Side-chain replacements in a minibinder against a Papaver somniferum cyclin-like protein

The target is a cyclin-like domain-containing protein from Papaver somniferum, possibly represented here by a single domain.

Target sequence: MQTEIDEAIRMGLVGCLLQFHIKLKLTTEVIFLAVHILDQYLSVNLVAGKEFPLVGLTALVLAGKYEEDSGIPVGDYVNVAEGVYSKKQILDMEKLILRKLGWTLAIPTTYHFLVRFIKAAEADKEMENTIIYFAKSGLMQ

Starting binder sequence: MTMLEEYKEDLEKLFEEALRTIKKLLDKGIITKEQYEEYVAQAIKNHELKIEGGKYLFGIMDDPKN

Computed backbone of the complex, before any changes:
């Protein structure tokens, strides 16, 4: 397990992913999968501090490709990060993440379990949206 | 406006919405008062962590070596 400093860094990455997913109009499924990819990669790799933003951004790119048929072009992810990382850097990191994680991307996300909870509680649409919004705010629970 | 300043503004909006959401769960009887207090405390902690982490991450992204 990483230190308390790593906890803040991880939460910062989650905050960035939430911001970017709103800006890119990605679905709720994408943000939960992106956080899952991020957590899995960090669990099996020691990531240098300067690489954390690239890993987070790339996890979002991968999640977007997995969950959306047409996908958002990689150039749009470059633009939302204000060009700090090139398309090549993102694509190279994609290959690293896929090589390390392999088939773990097929594992159900926290969102899939929330859908079951919402249905069991017989939540109306407003309550469902409220629960999903809360879950996005507290992705560490 | 800097990337960090925009991040903080966007997170503040998300934090305020989270607090409203937790309140709705209490008002609808979905959670107890004890759970409400716990979830508010967790939302505050998470918000503080996101701000702290953001300062670090945007320091990295502003580094000219990138």

All structures and effects on binding described here are computed predictions rather than experimental measurements.

The first step changes binder Thr21 to Val and Tyr39 to Phe, which rest against target Thr130 and Phe134, respectively. The result is a large predicted loss, and the starting sequence remains the working design. The variant cannot be placed reliably on the target. Each replacement removes a hydroxyl group, but their effects cannot be separated here.

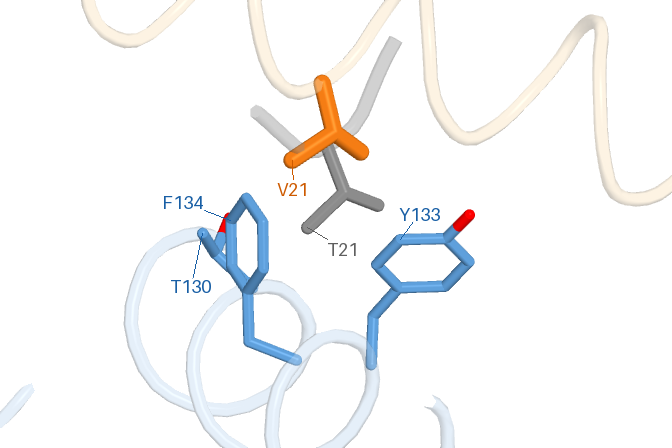
Thr21 to Val near target Thr130, Tyr133 and Phe134, with the old side chain in gray, the new one in orange and target residues in blue. Each close-up shows one of several predicted models, with close polar atoms joined by dashes; a bond that most other predictions lack is treated as absent in the text.

Next, binder Leu49 goes to Phe and Lys50 to Tyr. The leucine contacts target Glu7, Ala8 and Met11, and the lysine lies along Met11 and Gly15. The pair is expected to hurt badly. No dependable complex emerges, perhaps because adjacent aromatic rings crowd this target helix.

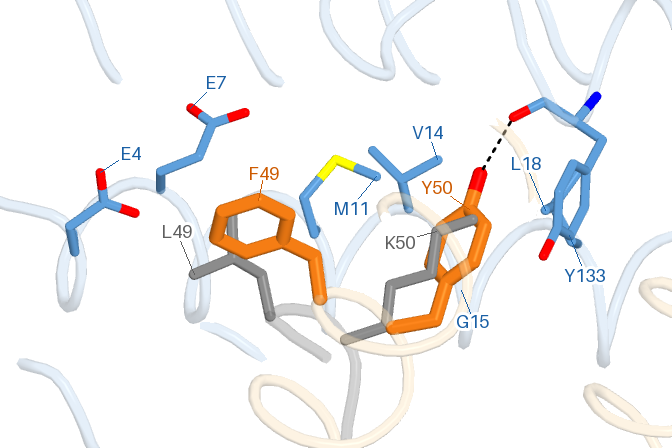
Leu49 to Phe and Lys50 to Tyr, with target Glu7, Met11, Val14 and Gly15.

Binder Glu6 to Ile is then combined with Glu17 to Ile. Glu6 forms a salt bridge with target Lys23 while sitting near the like-charged Glu82, and Glu17 touches target Tyr133. A large predicted loss follows, with the binding mode uncertain. Isoleucine cannot keep the salt bridge, and its branched side chain suits a helix less well than glutamate.

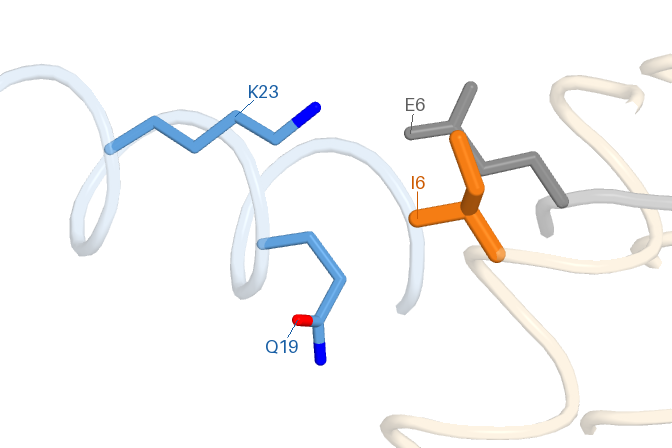
Glu6 to Ile, with target Gln19 and Lys23.

Another step pairs binder Asp10 to Lys with Lys50 to Tyr. Asp10 hydrogen-bonds to target Gln19, and Lys50 contacts target Met11 and Gly15. This is expected to hurt. Lys10 still touches Gln19 but without the hydrogen bond, while Tyr50 keeps the old neighbors. Binder Tyr7 also loses its hydrogen bond to the target Gly12 backbone, Leu14 leaves target Ile22, and Lys45 loses its salt bridge to target Glu7, suggesting a wider shift in fit.

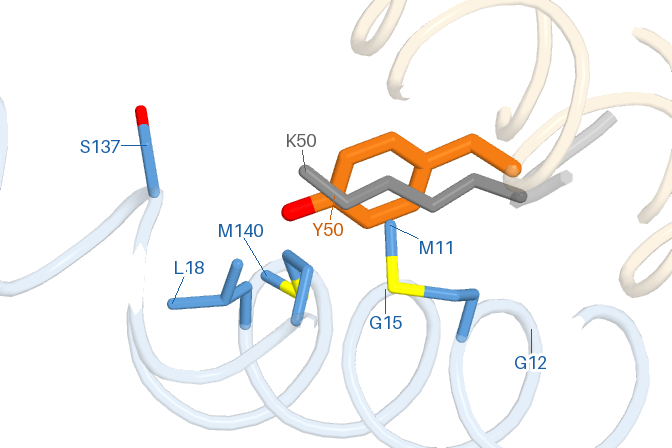
Lys50 to Tyr, with target Met11, Gly12, Gly15 and Leu18.

Binder Glu6, the partner of target Lys23, is now changed to Arg, and Ile60, which lies against target Lys50 and Pro53, to Pro. The predicted loss is large, and the binder finds no clear placement. Arginine may repel Lys23, and proline is likely to disrupt the binder's second helix.

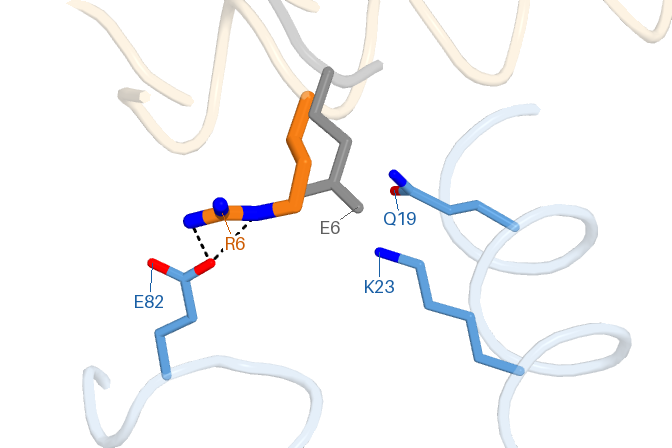
Glu6 to Arg, with target Gln19, Lys23 and Glu82.

The following replacements are binder Leu25 to Met and Glu52 to Arg, at positions touching target Thr130 and Ala8, respectively. Predicted binding is essentially unchanged, and neither is kept. Met25 contacts target Phe134 instead, Arg52 stays on Ala8, and binder Glu17 gains a hydrogen bond to target Tyr133. The tolerated charge reversal suggests that position 52 contributes mainly through its carbon chain.

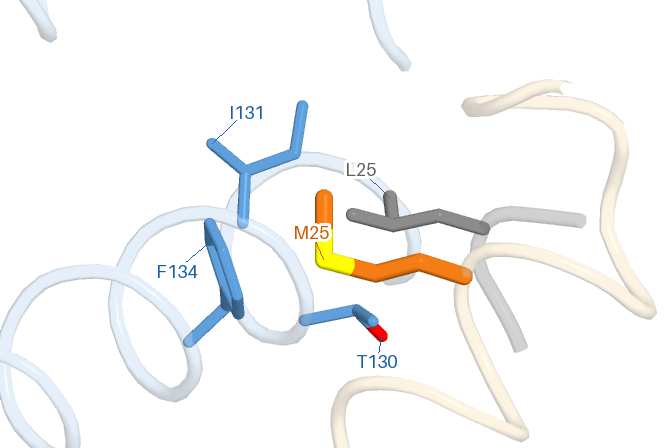
Leu25 to Met, with target Thr130, Ile131 and Phe134.

Binder Glu17 to Ile returns alongside Lys28 to Val. Glu17 sits against target Tyr133, and Lys28 forms a salt bridge with target Glu126. The combination is expected to hurt considerably and gives no trustworthy complex. Valine forfeits the charge pair, although the isoleucine, shared with an earlier large loss, is also suspect.

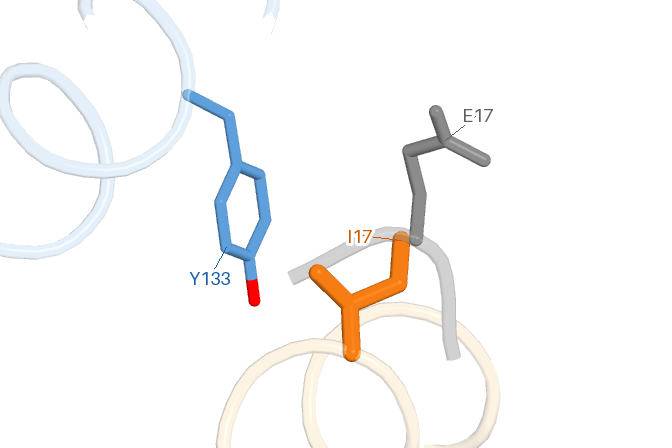
Glu17 to Ile, with target Tyr133.

The next step takes binder Ala18 to Leu and Ile30 to Met. The alanine only grazes target Tyr133 and Ser137, while the isoleucine, in the loop between the binder's helices, contacts target Met127. This brings a predicted gain and becomes the working design. Leu18 settles against Ser137, Met30 reaches target Ile131 as well as Met127, and binder Leu11 now meets target Gly15. The longer side chains plausibly fill unused space, though neither can be credited alone.

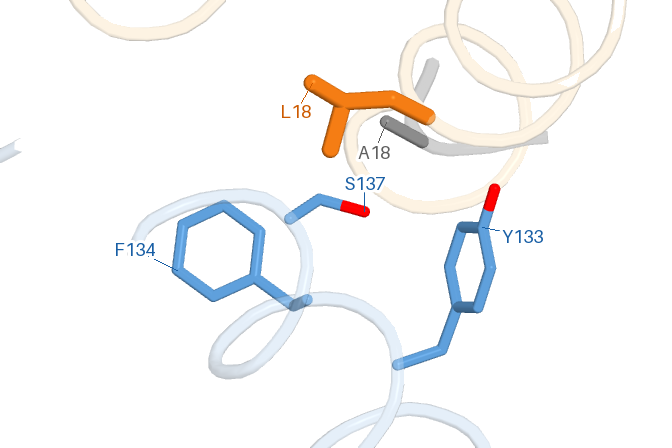
Ala18 to Leu, with target Tyr133, Phe134 and Ser137.

On this background, binder Leu57 goes to Tyr and Phe58 to Arg. Leu57 nestles among target Gly12, Leu13 and Pro53, and Phe58 covers target Cys16. The outcome is a large predicted loss. Tyr57 adds contacts with target Ile9 and Cys16 and a hydrogen bond to the Ile9 backbone. However, Arg58, lying on Cys16 and target Phe20, brings positive charge near target Lys23, and binder Ile60 leaves target Lys50 and Pro53. Repulsion and displacement may outweigh the additions.

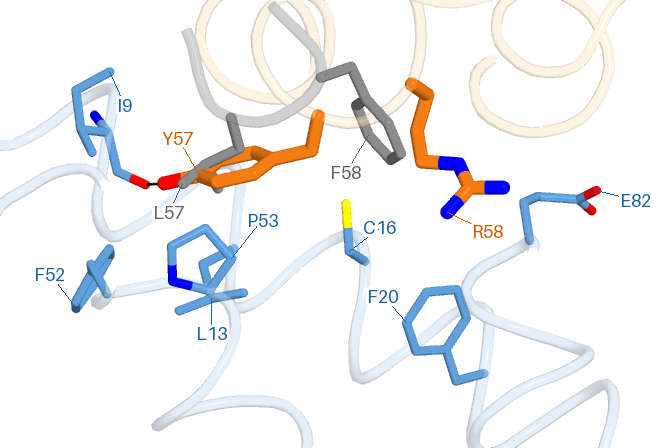
Leu57 to Tyr and Phe58 to Arg, with target Ile9, Leu13, Cys16, Phe20 and Pro53.

Binder Tyr7 to Arg is tested with Lys28 to Glu. Tyr7 hydrogen-bonds to the target Gly12 backbone and lies across Gly15, Cys16 and Gln19, while Lys28 now rests on target Met127. These replacements are expected to hurt severely. With the complex unresolved, possible causes are removal of the well-seated ring and a new negative charge near target Glu126.

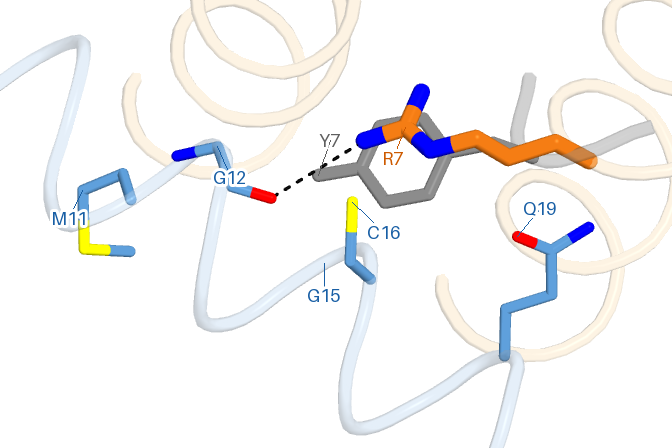
Tyr7 to Arg, with target Gly12, Gly15, Cys16 and Gln19.

A further step changes binder Tyr39, beside target Phe134, to His, and Leu57, against target Gly12, Leu13 and Pro53, to Asn. A large loss is predicted. His39 retains Phe134, but Asn57 exchanges its packing for a hydrogen bond to the target Ile9 backbone. Binder Met61 gains target Ala81, while Leu11 and Thr21 lose target Gly15 and Phe134, respectively. The hydrogen bond appears to be a poor substitute for nonpolar burial.

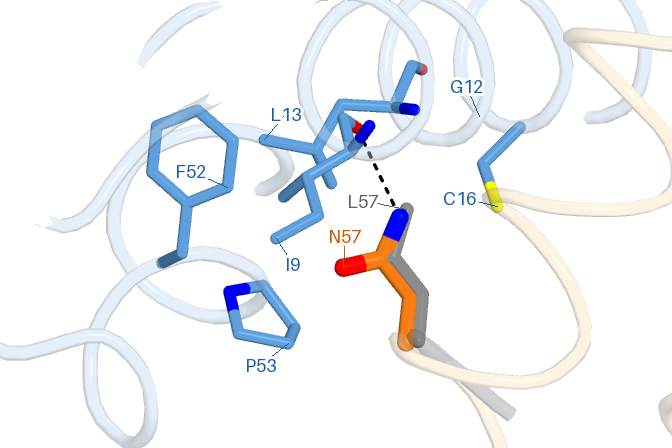
Leu57 to Asn, with target Ile9, Gly12, Leu13 and Pro53.

Binder Tyr7 to Leu comes next, with Asn46 to Tyr. The former position spans target Gly12, Gly15, Cys16 and Gln19, and the latter touches target Met11. The predicted loss is again large, with no reliable arrangement of the chains. Leucine cannot make Tyr7's hydrogen bond, and a ring at position 46 may be too bulky.

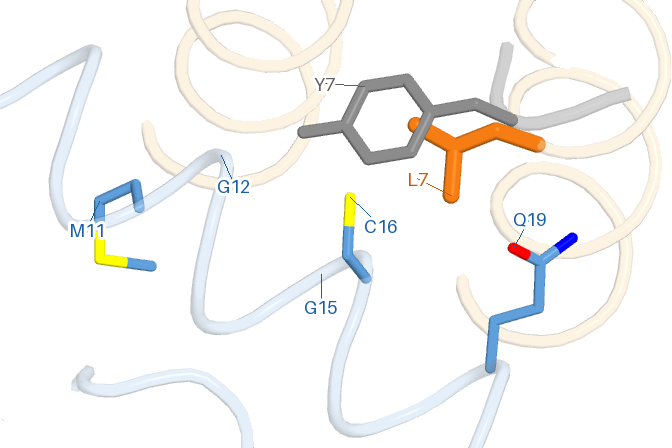
Tyr7 to Leu, with target Met11, Gly12, Gly15, Cys16 and Gln19.

Binder Met30, which contacts target Met127 and Ile131, then becomes Val, and Leu57, on target Gly12, Leu13 and Pro53, becomes Glu. This is expected to hurt greatly, and the binder's position is left in doubt. Valine has less reach, and glutamate would probably bury a charge in a nonpolar site.

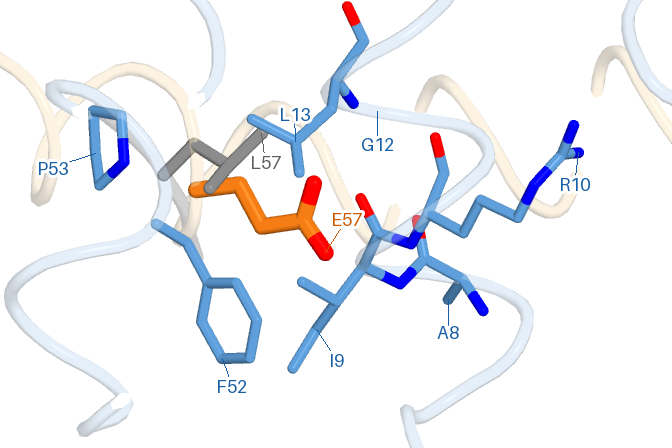
Leu57 to Glu, overlaid on the working design's pose, with target Ile9, Gly12, Leu13 and Pro53.

The next replacements are binder Glu52 to Gln and Gly53 to Ala. Glu52 touches target Ala8, and Gly53 just brushes target Ala8, Ile9 and Gly12. They produce a large predicted loss and no credible complex. Because position 52 accepted arginine earlier, the likelier cause is the added methyl group where the helices approach closely.

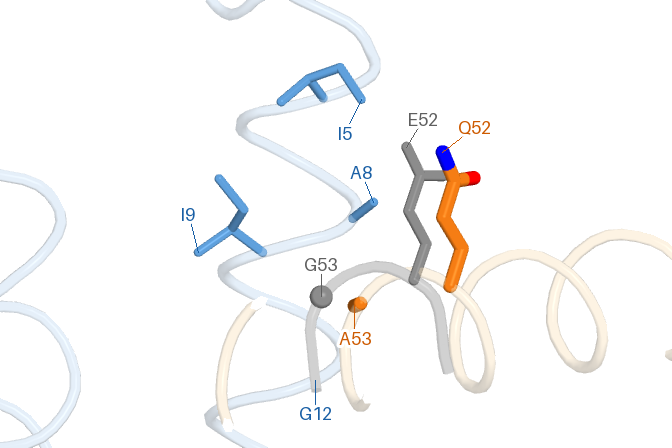
Glu52 to Gln and Gly53 to Ala, with target Ala8, Ile9 and Gly12.

Binder Leu57 to Met and Phe58 to Met alter the residues covering target Gly12, Leu13, Pro53 and Cys16. The step is expected to hurt. Met57 extends its contacts to target Ile9, Cys16 and Phe52, but Met58 scarcely reaches Cys16. Flexible chains may fit this patch less snugly than the leucine and aromatic ring.

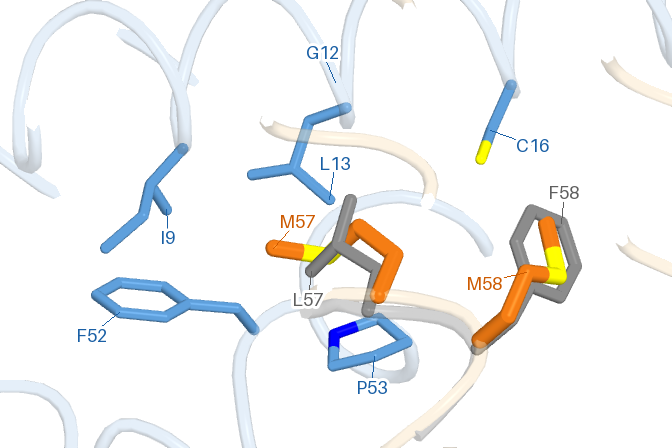
Leu57 to Met and Phe58 to Met, with target Ile9, Leu13, Cys16, Phe52 and Pro53.

Binder Leu18, against target Ser137, is then changed to Tyr, and Lys28, against target Met127, to Arg. The prediction shows no appreciable change, so the working design stands. Tyr18 adds target Phe134, and Arg28 adds a salt bridge to target Asp124. These may be offset as binder Leu14 loses a backbone hydrogen bond to target Tyr133 and Thr21 leaves Phe134.

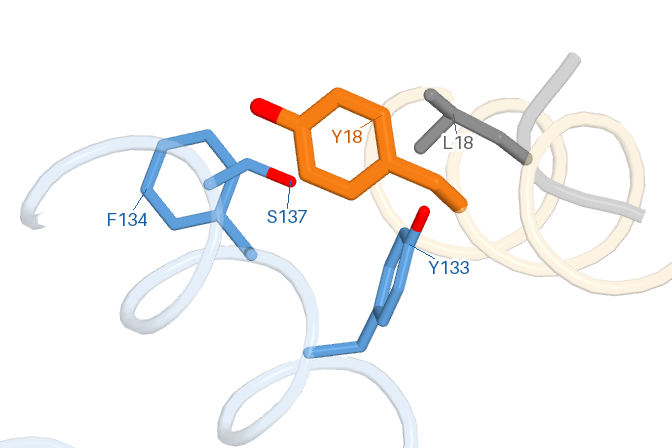
Leu18 to Tyr, with target Tyr133, Phe134 and Ser137.

Binder Glu52 to Arg is revisited with Gly54 to Asn. Glu52 rests on target Ala8, and Gly54 makes only slight contact with target Gly12. The pair gives a large predicted loss and cannot be positioned with confidence. Arg52 was tolerated on the starting background, which points toward crowding by Asn54.

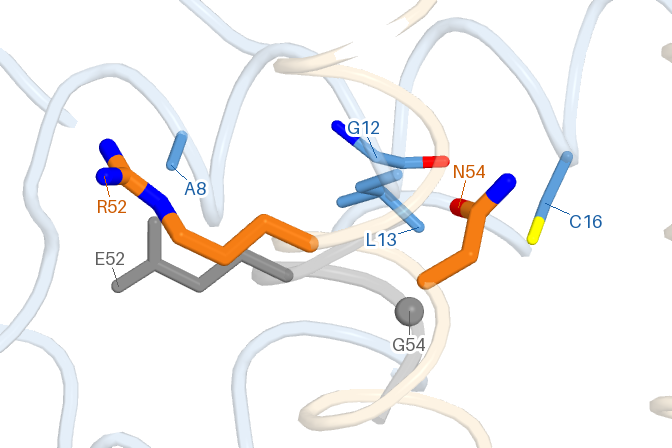
Glu52 to Arg and Gly54 to Asn, with target Ala8, Gly12, Leu13 and Cys16.

Another step changes binder Leu18 to Glu and Lys50 to Met. Leu18 contacts target Ser137, and Lys50 now lies against target Met11 and Met140. This is expected to help, and both replacements enter the working design. Glu18 packs against and hydrogen-bonds to target Tyr133, while Met50 adds target Gly15. Nearby contacts rearrange: binder Ile22, Lys28 and Asn46 gain target Tyr133, Glu126 and Met140, respectively, while Leu14 loses its hydrogen bond to Tyr133, Glu17 leaves that ring, and Thr21 leaves target Thr130. The new hydrogen bond and an uncharged chain between the target methionines could both contribute.

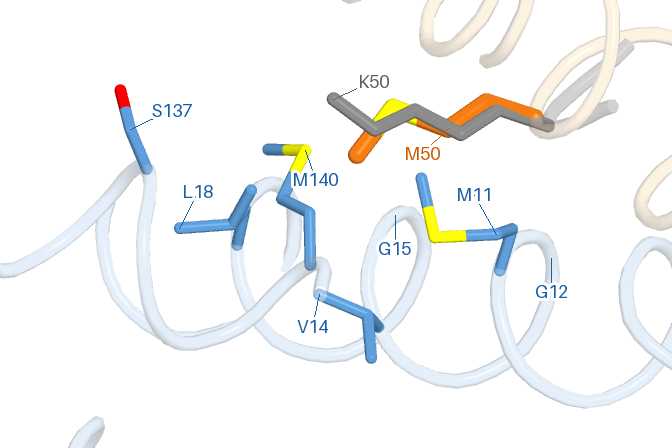
Lys50 to Met, with target Met11, Gly15, Leu18 and Met140.

Binder Tyr39 to Phe is then paired with Pro64 to Ile. Tyr39 contacts target Phe134, whereas Pro64 has no consistent target partner. A predicted gain results, and both are retained. Phe39 keeps Phe134, Ile64 meets target Val84 and Tyr85, and binder Lys65 forms a salt bridge with target Glu82. Removing proline may let the end of the helix engage this target loop. The result also casts suspicion on Thr21 to Val in the first step, although the backgrounds differ.

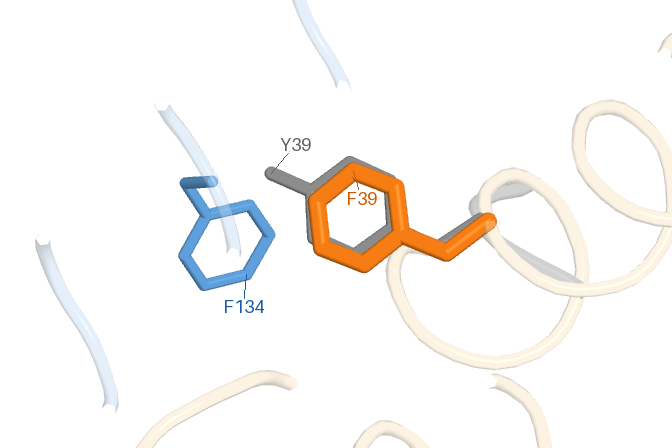
Tyr39 to Phe, with target Phe134.

This working design is the best overall, with a confidently modelled interface and a large predicted gain over the start. It carries Ala18 to Glu, Ile30 to Met, Tyr39 to Phe, Lys50 to Met and Pro64 to Ile.

Final binder sequence: MTMLEEYKEDLEKLFEEELRTIKKLLDKGMITKEQYEEFVAQAIKNHELMIEGGKYLFGIMDDIKN

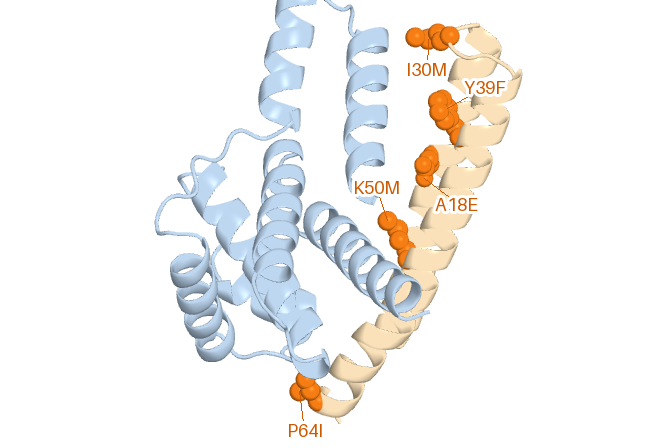
The final complex, with the target in pale blue, the binder in pale orange and side chains that differ from the start as orange spheres.

The predictions favor a close, largely nonpolar fit along the target helix bearing Met11, Gly12 and Cys16, supplied by binder Tyr7, Leu49, Met50, Leu57 and Phe58, with glycines at positions 53 and 54. Around target Met127 to Phe134, they favor binder Met30, Phe39 and a hydrogen-bonding Glu18, and at target Val84 and Tyr85, the nonpolar Met61 and Ile64. Binder Glu6, Asp10, Lys28 and Lys65 provide polar partners for target Lys23, Gln19, Glu126 and Glu82, respectively. Because every replacement was tested in a pair, individual preferences remain inferences. With that caveat, the predictions argue against enlarging the glycines, placing polar groups at position 57 or positive charge near target Lys23, introducing proline at position 60 or isoleucine at 17, and giving up Tyr7.